# Shaping a nanobody against a DUF721 domain-containing protein

The target is a DUF721 domain-containing protein from Gammaproteobacteria, or possibly one domain of it. Its binding site is a helical surface where an aromatic ring sits among polar and charged side chains.

Target sequence: MPSPKPKNIDNLSVNAEGSLKYIFDNLSKIRQLDHIVKEKLHTNLGQHCRVINFRDNIIVIAAESSSWATRLKFESSELLSNLRSDGFPSLVSIKIVVSETSNNSKT

Starting nanobody: DVQLVESGGGSVQAGGSLRLSCAASGRGIVLQLAAWFRQAPGKEREFVVAIDAGNGVASYADSVKGRFTISVDNAKDTVYLQMNSLKPEDTAVYYCAAGISYYGSDVPTKYWGLGTQVTVSS

Modelled complex:
């Protein structure tokens, strides 16, 4: 079952509630996309990555470290293709950043 | 068109070393990413290591960390896997994988080698 086709904003929902839901849903959309991405990645890799932004048909994924970014880069062309096939045909690219989370940093 | 040619597999006793090579050939190619996977009989193919050929950052599976080293010779478009302190559980077919683009293109295509057998006897 194909997902609804993502297009420009005016095609996301044609119902009157769609416009209000779209504004409210931006954070929800990022969470939904993060879930989908984690389903398509190997579990071990997905646990060390998260979607942090989706804008202009570019997905931004943060990896926990530069090593995890390297592994994500290796997977990213297949991920992009899979996402395009599964409801996101207008995706332009995946941008990978390293999150400097040194967890509870010492700044 | 791009071809990946693997070499360096073979048999070795536990504790020994082997070096695998994977040469990418084709006109106007840029090796952007490289990886090794392995598959033992009756098991799923598992990740071993990946490297970003541009910045040299590698990611190793825990089972091989400290024993295996990946490197890239960009002048030869060749990926190497140095395998030291080999164990019988390292016995598998090793597959090279690479993300390769043409110059003037930003998007790599993933290619796979045919695999090379590594056998470690106790």
């Amino acid at each position: 079952m194909p997902s609804p086709k993502p297009k420009n904003i005016d095609n996301l929902s044609v119902n009157a509630e769609g416009s209000l839901k779209y504004i409210f849903d931006n954070l929800s959309k990022i969470r939904q996309l993060d879930h989908i991405v984690k389903e398509k990645l190997h579990t071990n890799l997905g646990q060390h990555c998260r979607v942090i932004n989706f804008r202009d048909n570019i997905i931004v994924i943060a990896a926990e470290s530069s090593s995890w970014a390297t592994r994500l880069k290796f997977e990213s062309s297949e991920l992009l293709s899979n996402l395009r096939s599964d409801g996101f045909p207008s995706l332009v690219s995946i941008k990978i950043v390293v999150s400097e989370t040194s967890n509870n940093s010492k700044t | 068109d791009v071809q990946l040619v693997e070499s360096g597999g073979g048999s070795v006793q536990a504790g020994g070393s082997l070096r695998l090579s994977c040469a990418a050939s084709g006109r106007g190619i840029v090796l952007q990413l490289a990886a090794w996977f392995r598959q033992a009989p009756g098991k799923e193919r598992e990740f071993v290591v990946a490297i970003d050929a541009g910045n040299g950052v590698a990611s190793y599976a825990d089972s091989v960390k400290g024993r295996f080293t990946i490197s890239v010779d960009n002048a030869k478009d060749t990926v190497y896997l140095q395998m030291n302190s080999l164990k019988p559980e390292d016995t598998a077919v090793y597959y090279c994988a690479a993300g390769i683009s043409y110059y003037g293109s930003d998007v790599p295509t993933k290619y796979w080698g045919l695999g090379t057998q590594v056998t470690v006897s106790s």

All structures and binding effects here are computed predictions, not experimental measurements. Numbering runs sequentially along each chain and follows no antibody scheme.

At the start, the nanobody's Leu33, Ala35, Phe37, Ala97 and Lys110 surround target Phe74. Its Asp52 and Lys110 form salt bridges with target Lys73 and Glu78, respectively, while CDR2 and framework Phe47 cover target Ser66, Ser67, Thr70 and Arg71. Each design is made from, and compared with, the best so far, called the baseline.

## Alanine 98 to lysine and proline 108 to serine

In CDR3, Ala98 grazes target Phe74 and Pro108 grazes target Ser77. What happens when they become lysine and serine?

Result: The design is predicted to bind more weakly, and the baseline stays. No reliable pose emerges, so contacts cannot show which substitution is responsible.

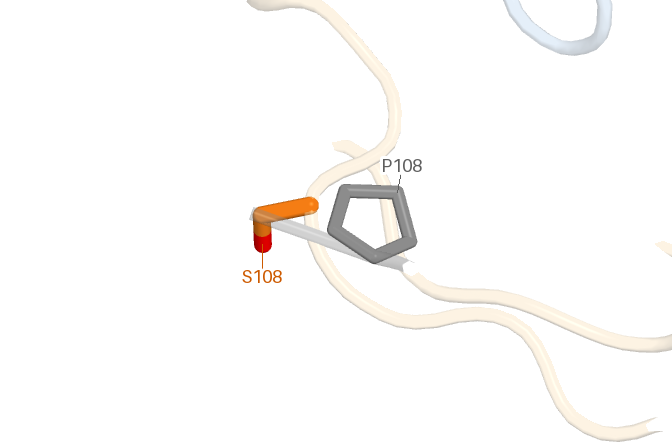
Proline 108 to serine, with the old side chain gray and the new one orange; target residues, blue in close-ups, are too distant to appear. Throughout, dashed lines are the polar contacts of just the one model drawn; the text follows the consensus of the predictions, so the two can differ.

## Aspartate 52 to serine and lysine 110 to arginine

Asp52 in CDR2 pairs with target Lys73, while Lys110 in CDR3 pairs with target Glu78 and rests against Phe74. How do serine and arginine fare in their places?

Result: The predicted effect is negative, and neither substitution is kept. The binder's placement is uncertain. Losing the charge opposite target Lys73 is a plausible cost, but arginine may also contribute.

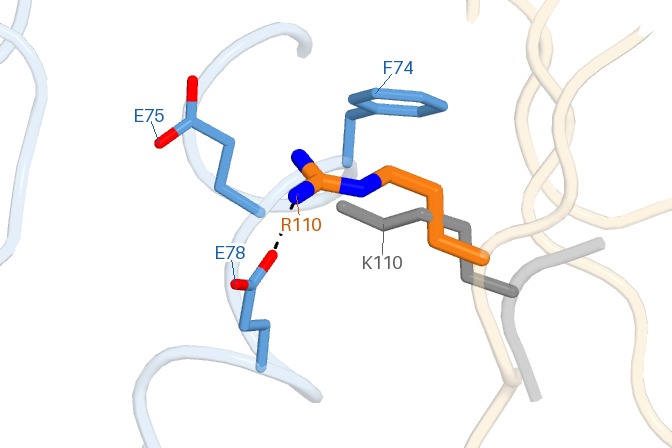
Lysine 110 to arginine, with target Phe74, Glu75 and Glu78.

## Leucine 31 to isoleucine

Leu31 in CDR1 makes no lasting contact with the target. What does moving its side-chain branch, to give isoleucine, do?

Result: This design is predicted to bind more tightly and becomes the baseline. Ile31 has no steady target partner either, so contacts do not explain the gain. Branching nearer the backbone may influence the loop's shape.

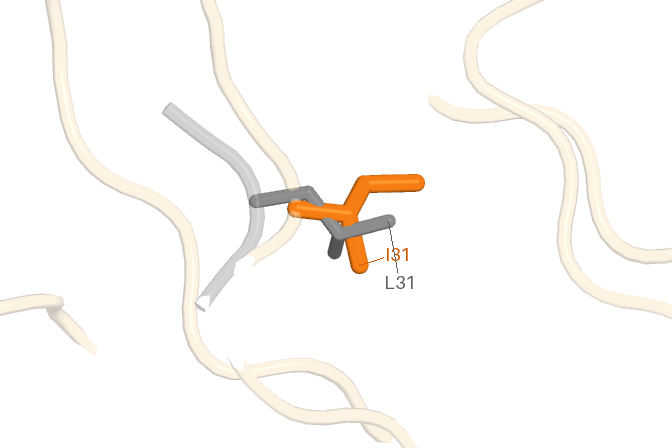
Leucine 31 to isoleucine, with no target residue near enough to draw.

## Alanine 97 to serine

Ala97 in CDR3 lies against target Phe74. What follows when serine adds a hydroxyl group there?

Result: The predicted effect is positive, and Ser97 joins the baseline. It still meets the target ring. Serine is probably small enough to preserve the fit, though no new hydrogen bond to the target accounts for its advantage.

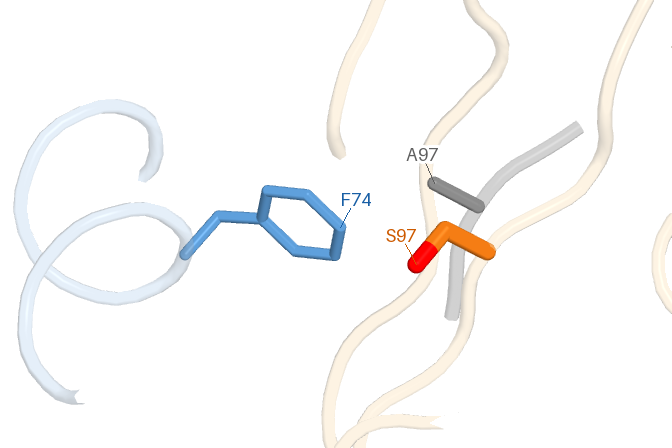
Alanine 97 to serine, beside target Phe74.

## Leucine 33 to methionine and valine 57 to threonine

Leu33 in CDR1 contacts target Lys73 and Phe74. Val57 in CDR2 touches target Ser66 and Ser67, and its backbone hydrogen-bonds to Thr70. What comes of methionine at 33 and threonine at 57?

Result: The pair is predicted to bind far worse and is dropped. No dependable pose is found. Methionine's flexibility or threonine's polarity could disturb the packing, but their effects cannot be separated.

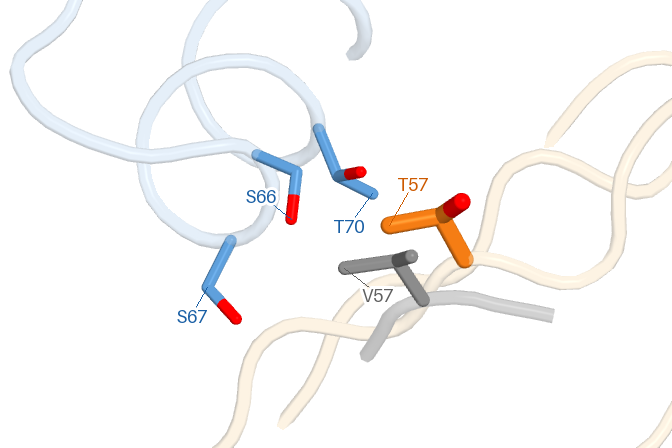
Valine 57 to threonine, with target Ser66, Ser67 and Thr70.

## Serine 97 to alanine and glycine 99 to leucine

In CDR3, Ser97 touches target Phe74, while Gly99 has no stable target contact. What if 97 returns to alanine and 99 becomes leucine?

Result: The predicted effect is strongly negative, so the baseline stands. Both Ala97 and Leu99 contact target Phe74, which leaves the loss unexplained. Giving up the favorable serine may be part of it, and leucine cannot be judged from this pair.

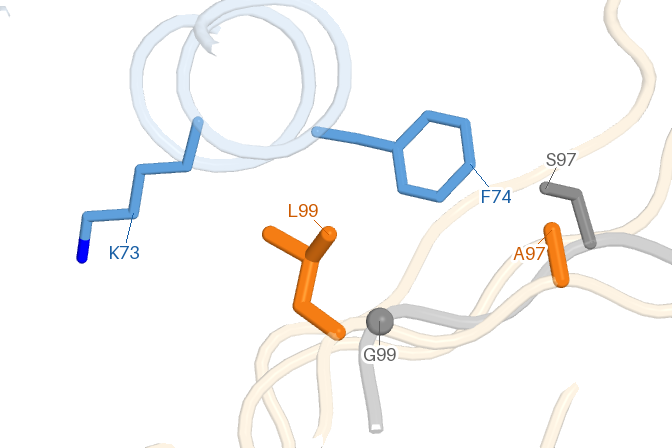
Serine 97 to alanine and glycine 99 to leucine, with target Lys73 and Phe74.

## Alanine 50 to leucine and alanine 58 to valine

In CDR2, Ala50 only brushes target Thr70 and Phe74, and the backbone of Ala58 hydrogen-bonds to target Ser67. How does the interface respond to leucine at 50 and valine at 58?

Result: The design is predicted to bind much more weakly and is set aside. Leu50 presses against target Thr70, Arg71 and Phe74, binder Ser59 gains contact with Arg71, and binder Lys110 pairs with Glu75. However, Val58 barely reaches target Ser67, and the backbone hydrogen bonds from positions 57 and 58 disappear. The added bulk may lift CDR2 at a cost that the new contacts cannot repay.

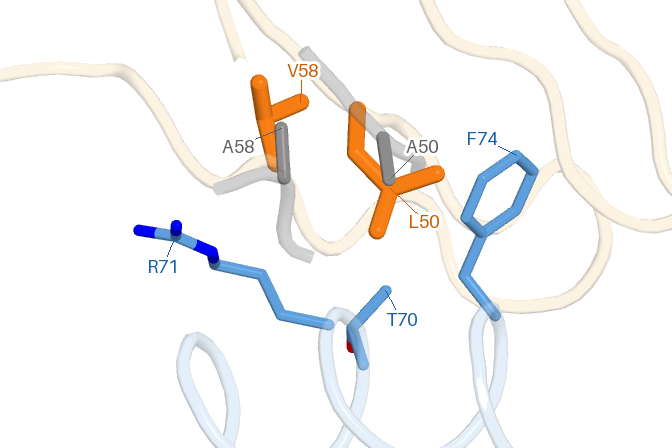
Alanine 50 to leucine and alanine 58 to valine, with target Thr70, Arg71 and Phe74.

## Leucine 33 to tyrosine

Binder Leu33 sits against target Lys73 and Phe74. What does the aromatic ring of tyrosine do here?

Result: It is predicted to bind far worse, and the baseline keeps leucine. Tyr33 retains target Phe74 but loses Lys73, while binder Trp112 comes into contact with Phe74. The large, rigid side chain probably forces a less favorable arrangement around the target ring.

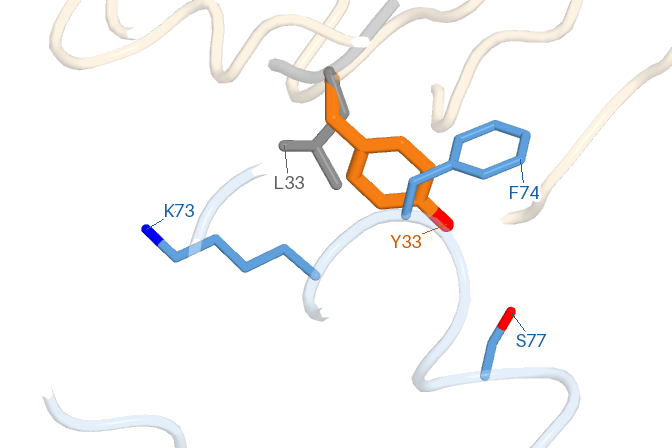
Leucine 33 to tyrosine, with target Lys73, Phe74 and Ser77.

## Glycine 99 to valine and proline 108 to lysine

Neither Gly99 nor Pro108 holds a steady target contact in the current baseline. What happens with valine and lysine at these CDR3 positions?

Result: Together they are predicted to bind better, and both are carried forward. Val99 now meets target Phe74, whereas Lys108 finds no lasting partner. Extra hydrophobic cover for the ring is a likely reason, although replacing proline could also matter by reshaping the loop.

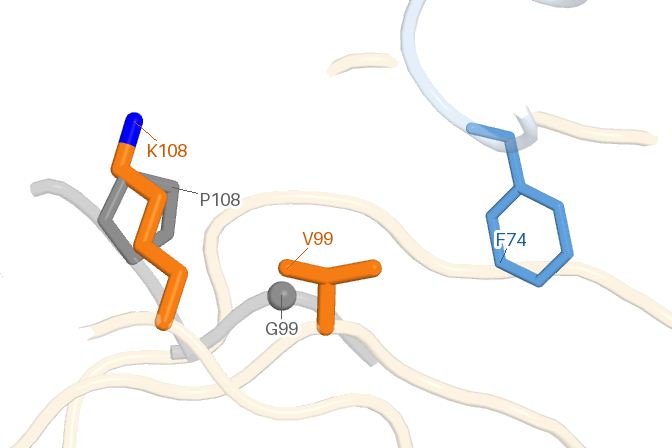
Glycine 99 to valine and proline 108 to lysine, with target Phe74.

## Leucine 33 to valine

Binder Leu33 still touches target Lys73 and Phe74. What is the effect of valine, one carbon smaller?

Result: The nanobody is predicted to bind more tightly, and Val33 enters the baseline. Both contacts survive. Binder Ser59 also gains contact with target Arg71, and binder Lys110 adds a salt bridge to target Glu75 and packing against Glu78. A compact side chain may let the surrounding surfaces settle closer together.

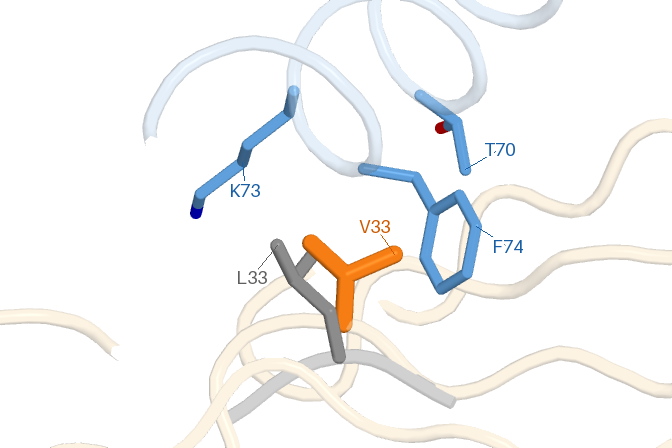
Leucine 33 to valine, with target Thr70, Lys73 and Phe74.

## Serine 97 to glutamate

Binder Ser97 adjoins target Phe74. How does a longer, negatively charged glutamate compare?

Result: The predicted effect is large and negative, so serine stays. Glu97 still touches the ring, but binder Lys110 loses its hydrogen bond to the backbone of target Phe74 and its packing against Glu78. Glutamate probably crowds this spot, and burying a charge beside a nonpolar ring is generally costly.

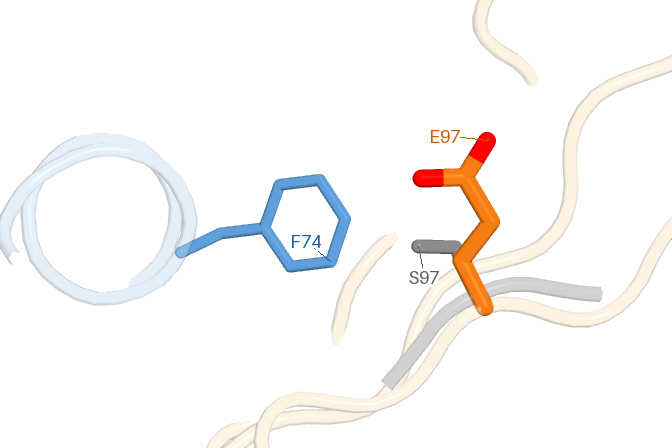
Serine 97 to glutamate, beside target Phe74.

## Valine 99 to phenylalanine

Binder Val99 rests on target Phe74. What happens when it becomes a phenylalanine itself?

Result: This design is predicted to bind far more weakly, and valine remains. The complex cannot be modelled with confidence, but a second ring may simply need more room than the position offers.

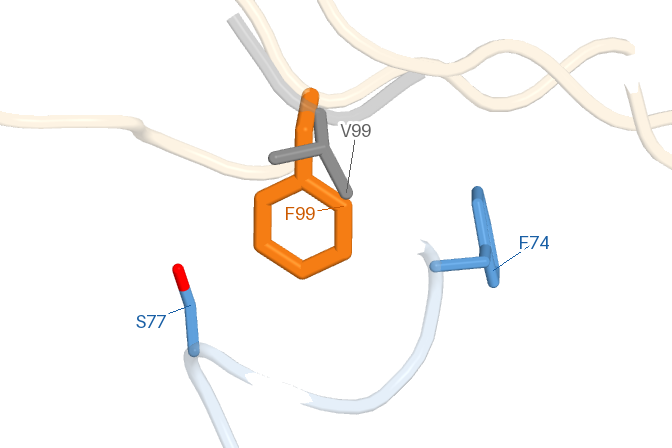
Valine 99 to phenylalanine, with target Phe74 and Ser77.

## Valine 57 to serine and lysine 110 to valine

Binder Val57 touches target Ser66 and hydrogen-bonds through its backbone to Thr70. Binder Lys110 lies against target Phe74 and Glu78, bonds to the Phe74 backbone, and forms salt bridges with Glu75 and Glu78. What do serine at 57 and valine at 110 bring?

Result: Predicted binding is about unchanged, and the baseline is retained. The pose, however, is different: Ser57 hydrogen-bonds to the backbone of target Asn11, and Val110 contacts target Tyr22, Ile23 and Asn26. The tie therefore says little about how these residues suit the original site.

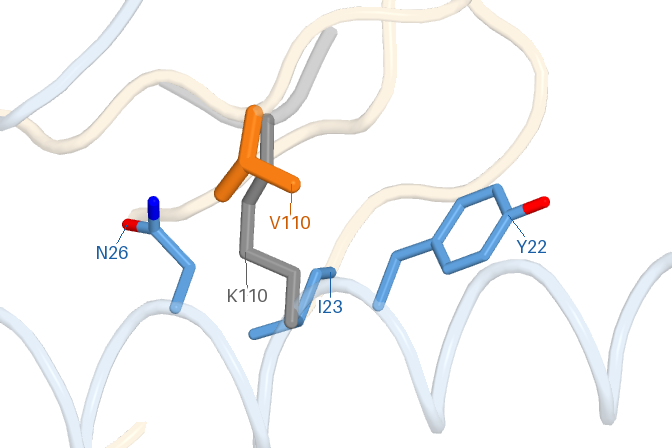
Lysine 110 to valine, with the old binder laid onto the new pose near target Tyr22, Ile23 and Asn26.

## Alanine 35 to valine and aspartate 52 to proline

Ala35 in CDR1 contacts target Phe74, while binder Asp52 touches target Thr70 and pairs with Lys73. What follows from valine at 35 and proline at 52?

Result: The design is predicted to bind much worse and is discarded. Without a trustworthy pose, the cause stays open. Valine may crowd the target ring, while proline removes a charge and constrains the backbone.

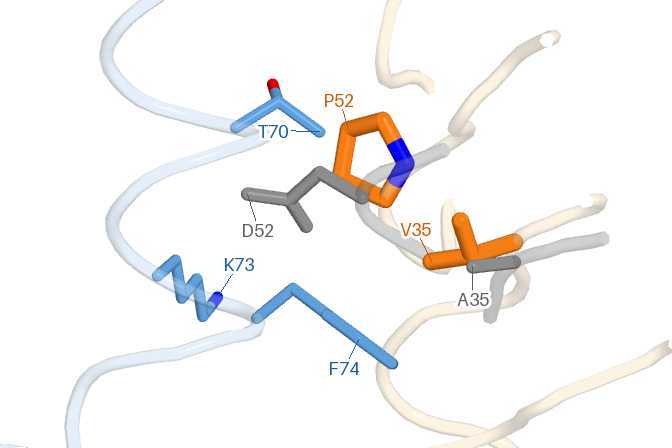
Alanine 35 to valine and aspartate 52 to proline, with target Thr70, Lys73 and Phe74.

## Valine 99 to leucine

Binder Val99 helps cover target Phe74. How does the slightly longer leucine compare?

Result: The predicted effect is roughly neutral, and the baseline keeps valine. Leu99 also contacts the ring, though binder Lys110 loses its hydrogen bond to the Phe74 backbone. Leucine is thus tolerated here, suggesting that the earlier loss with Leu99 involved Ala97 or other differences in that design.

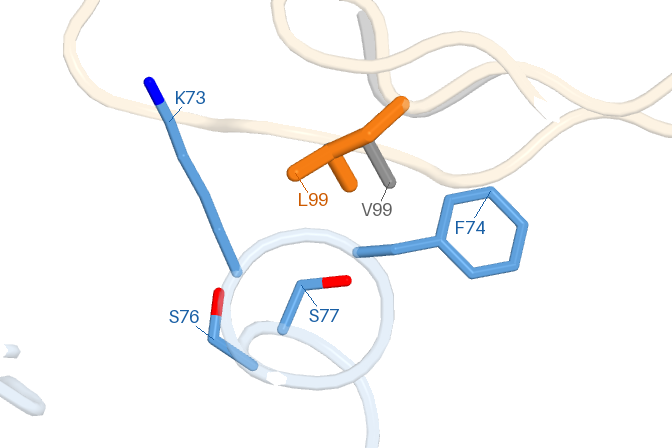
Valine 99 to leucine, with target Lys73, Phe74, Ser76 and Ser77.

## Isoleucine 51 to serine and aspartate 52 to tyrosine

In CDR2, Ile51 skims target Thr70, and Asp52 contacts Thr70 while pairing with target Lys73. What if they become serine and tyrosine?

Result: A strongly negative effect is predicted, and neither substitution is kept. No clear pose emerges. Tyrosine cannot form the salt bridge, and serine may deprive the loop of hydrophobic support, so either could contribute.

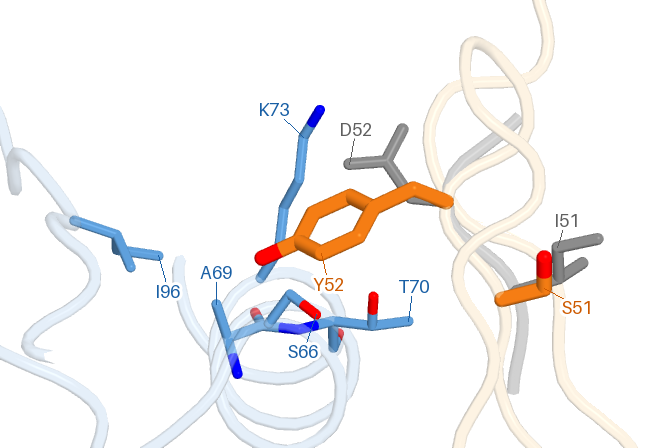
Isoleucine 51 to serine and aspartate 52 to tyrosine, laid onto the earlier pose near target Ser66, Ala69, Thr70, Lys73 and Ile96.

## Valine 57 to serine and lysine 110 to glycine

Binder Val57 engages target Ser66 and Thr70, and binder Lys110 engages target Phe74, Glu75 and Glu78. What happens with serine at 57 and glycine at 110?

Result: The pair is predicted to bind worse, leaving the baseline in place. The pose changes, with Ser57 only grazing target Asn11 and Leu12, and Gly110 grazing target Tyr22 and Arg55. Such faint contacts probably cannot replace those given up.

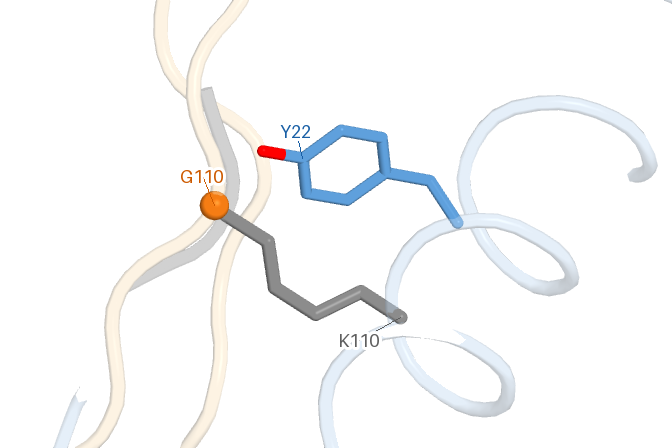
Lysine 110 to glycine, with the old binder laid onto the new pose near target Tyr22.

## The resulting nanobody and what the target wants

The best design carries leucine 31 to isoleucine, leucine 33 to valine, alanine 97 to serine, glycine 99 to valine and proline 108 to lysine. It is predicted to bind far more tightly than the starting nanobody, and its interface is modelled with confidence.

Final sequence: DVQLVESGGGSVQAGGSLRLSCAASGRGIVIQVAAWFRQAPGKEREFVVAIDAGNGVASYADSVKGRFTISVDNAKDTVYLQMNSLKPEDTAVYYCSAVISYYGSDVKTKYWGLGTQVTVSS

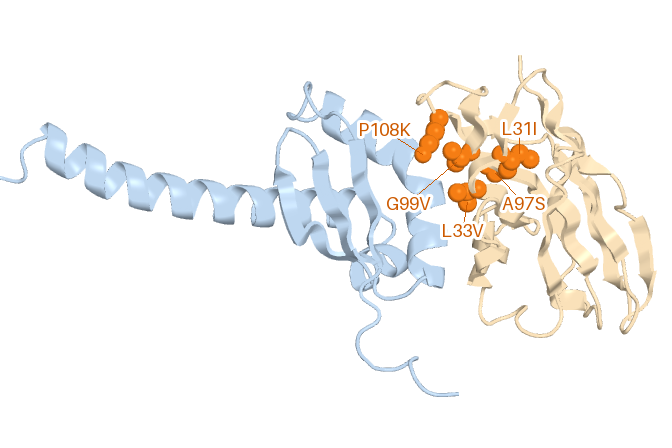
The whole final complex, with the target pale blue, the binder pale orange and the side chains that differ from the start as orange spheres.

The predictions favor a close-fitting pocket for target Phe74, built from binder Val33, Ala35, Phe37, Ser97, Val99 and Lys110. Position 33 suits a compact hydrophobic side chain, 97 a small uncharged one, preferably serine, and 99 valine or leucine.

Around that pocket, they favor keeping complementary charges: binder Asp52 opposite target Lys73, and binder Lys110 opposite target Glu75 and Glu78. Neither is substituted alone, so their importance is inferred. The favored design also keeps backbone hydrogen bonds from binder Val57 and Ala58 to target Thr70 and Ser67, with binder Phe47 and Ser59 against target Arg71. Binder Ile31 shows that a residue without steady target contact can still improve predicted binding.

The predictions argue against aromatic bulk at 33 or 99, glutamate at 97, and enlarging 50 and 58 together. They favor added packing that leaves the surrounding hydrogen bonds and salt bridges in place.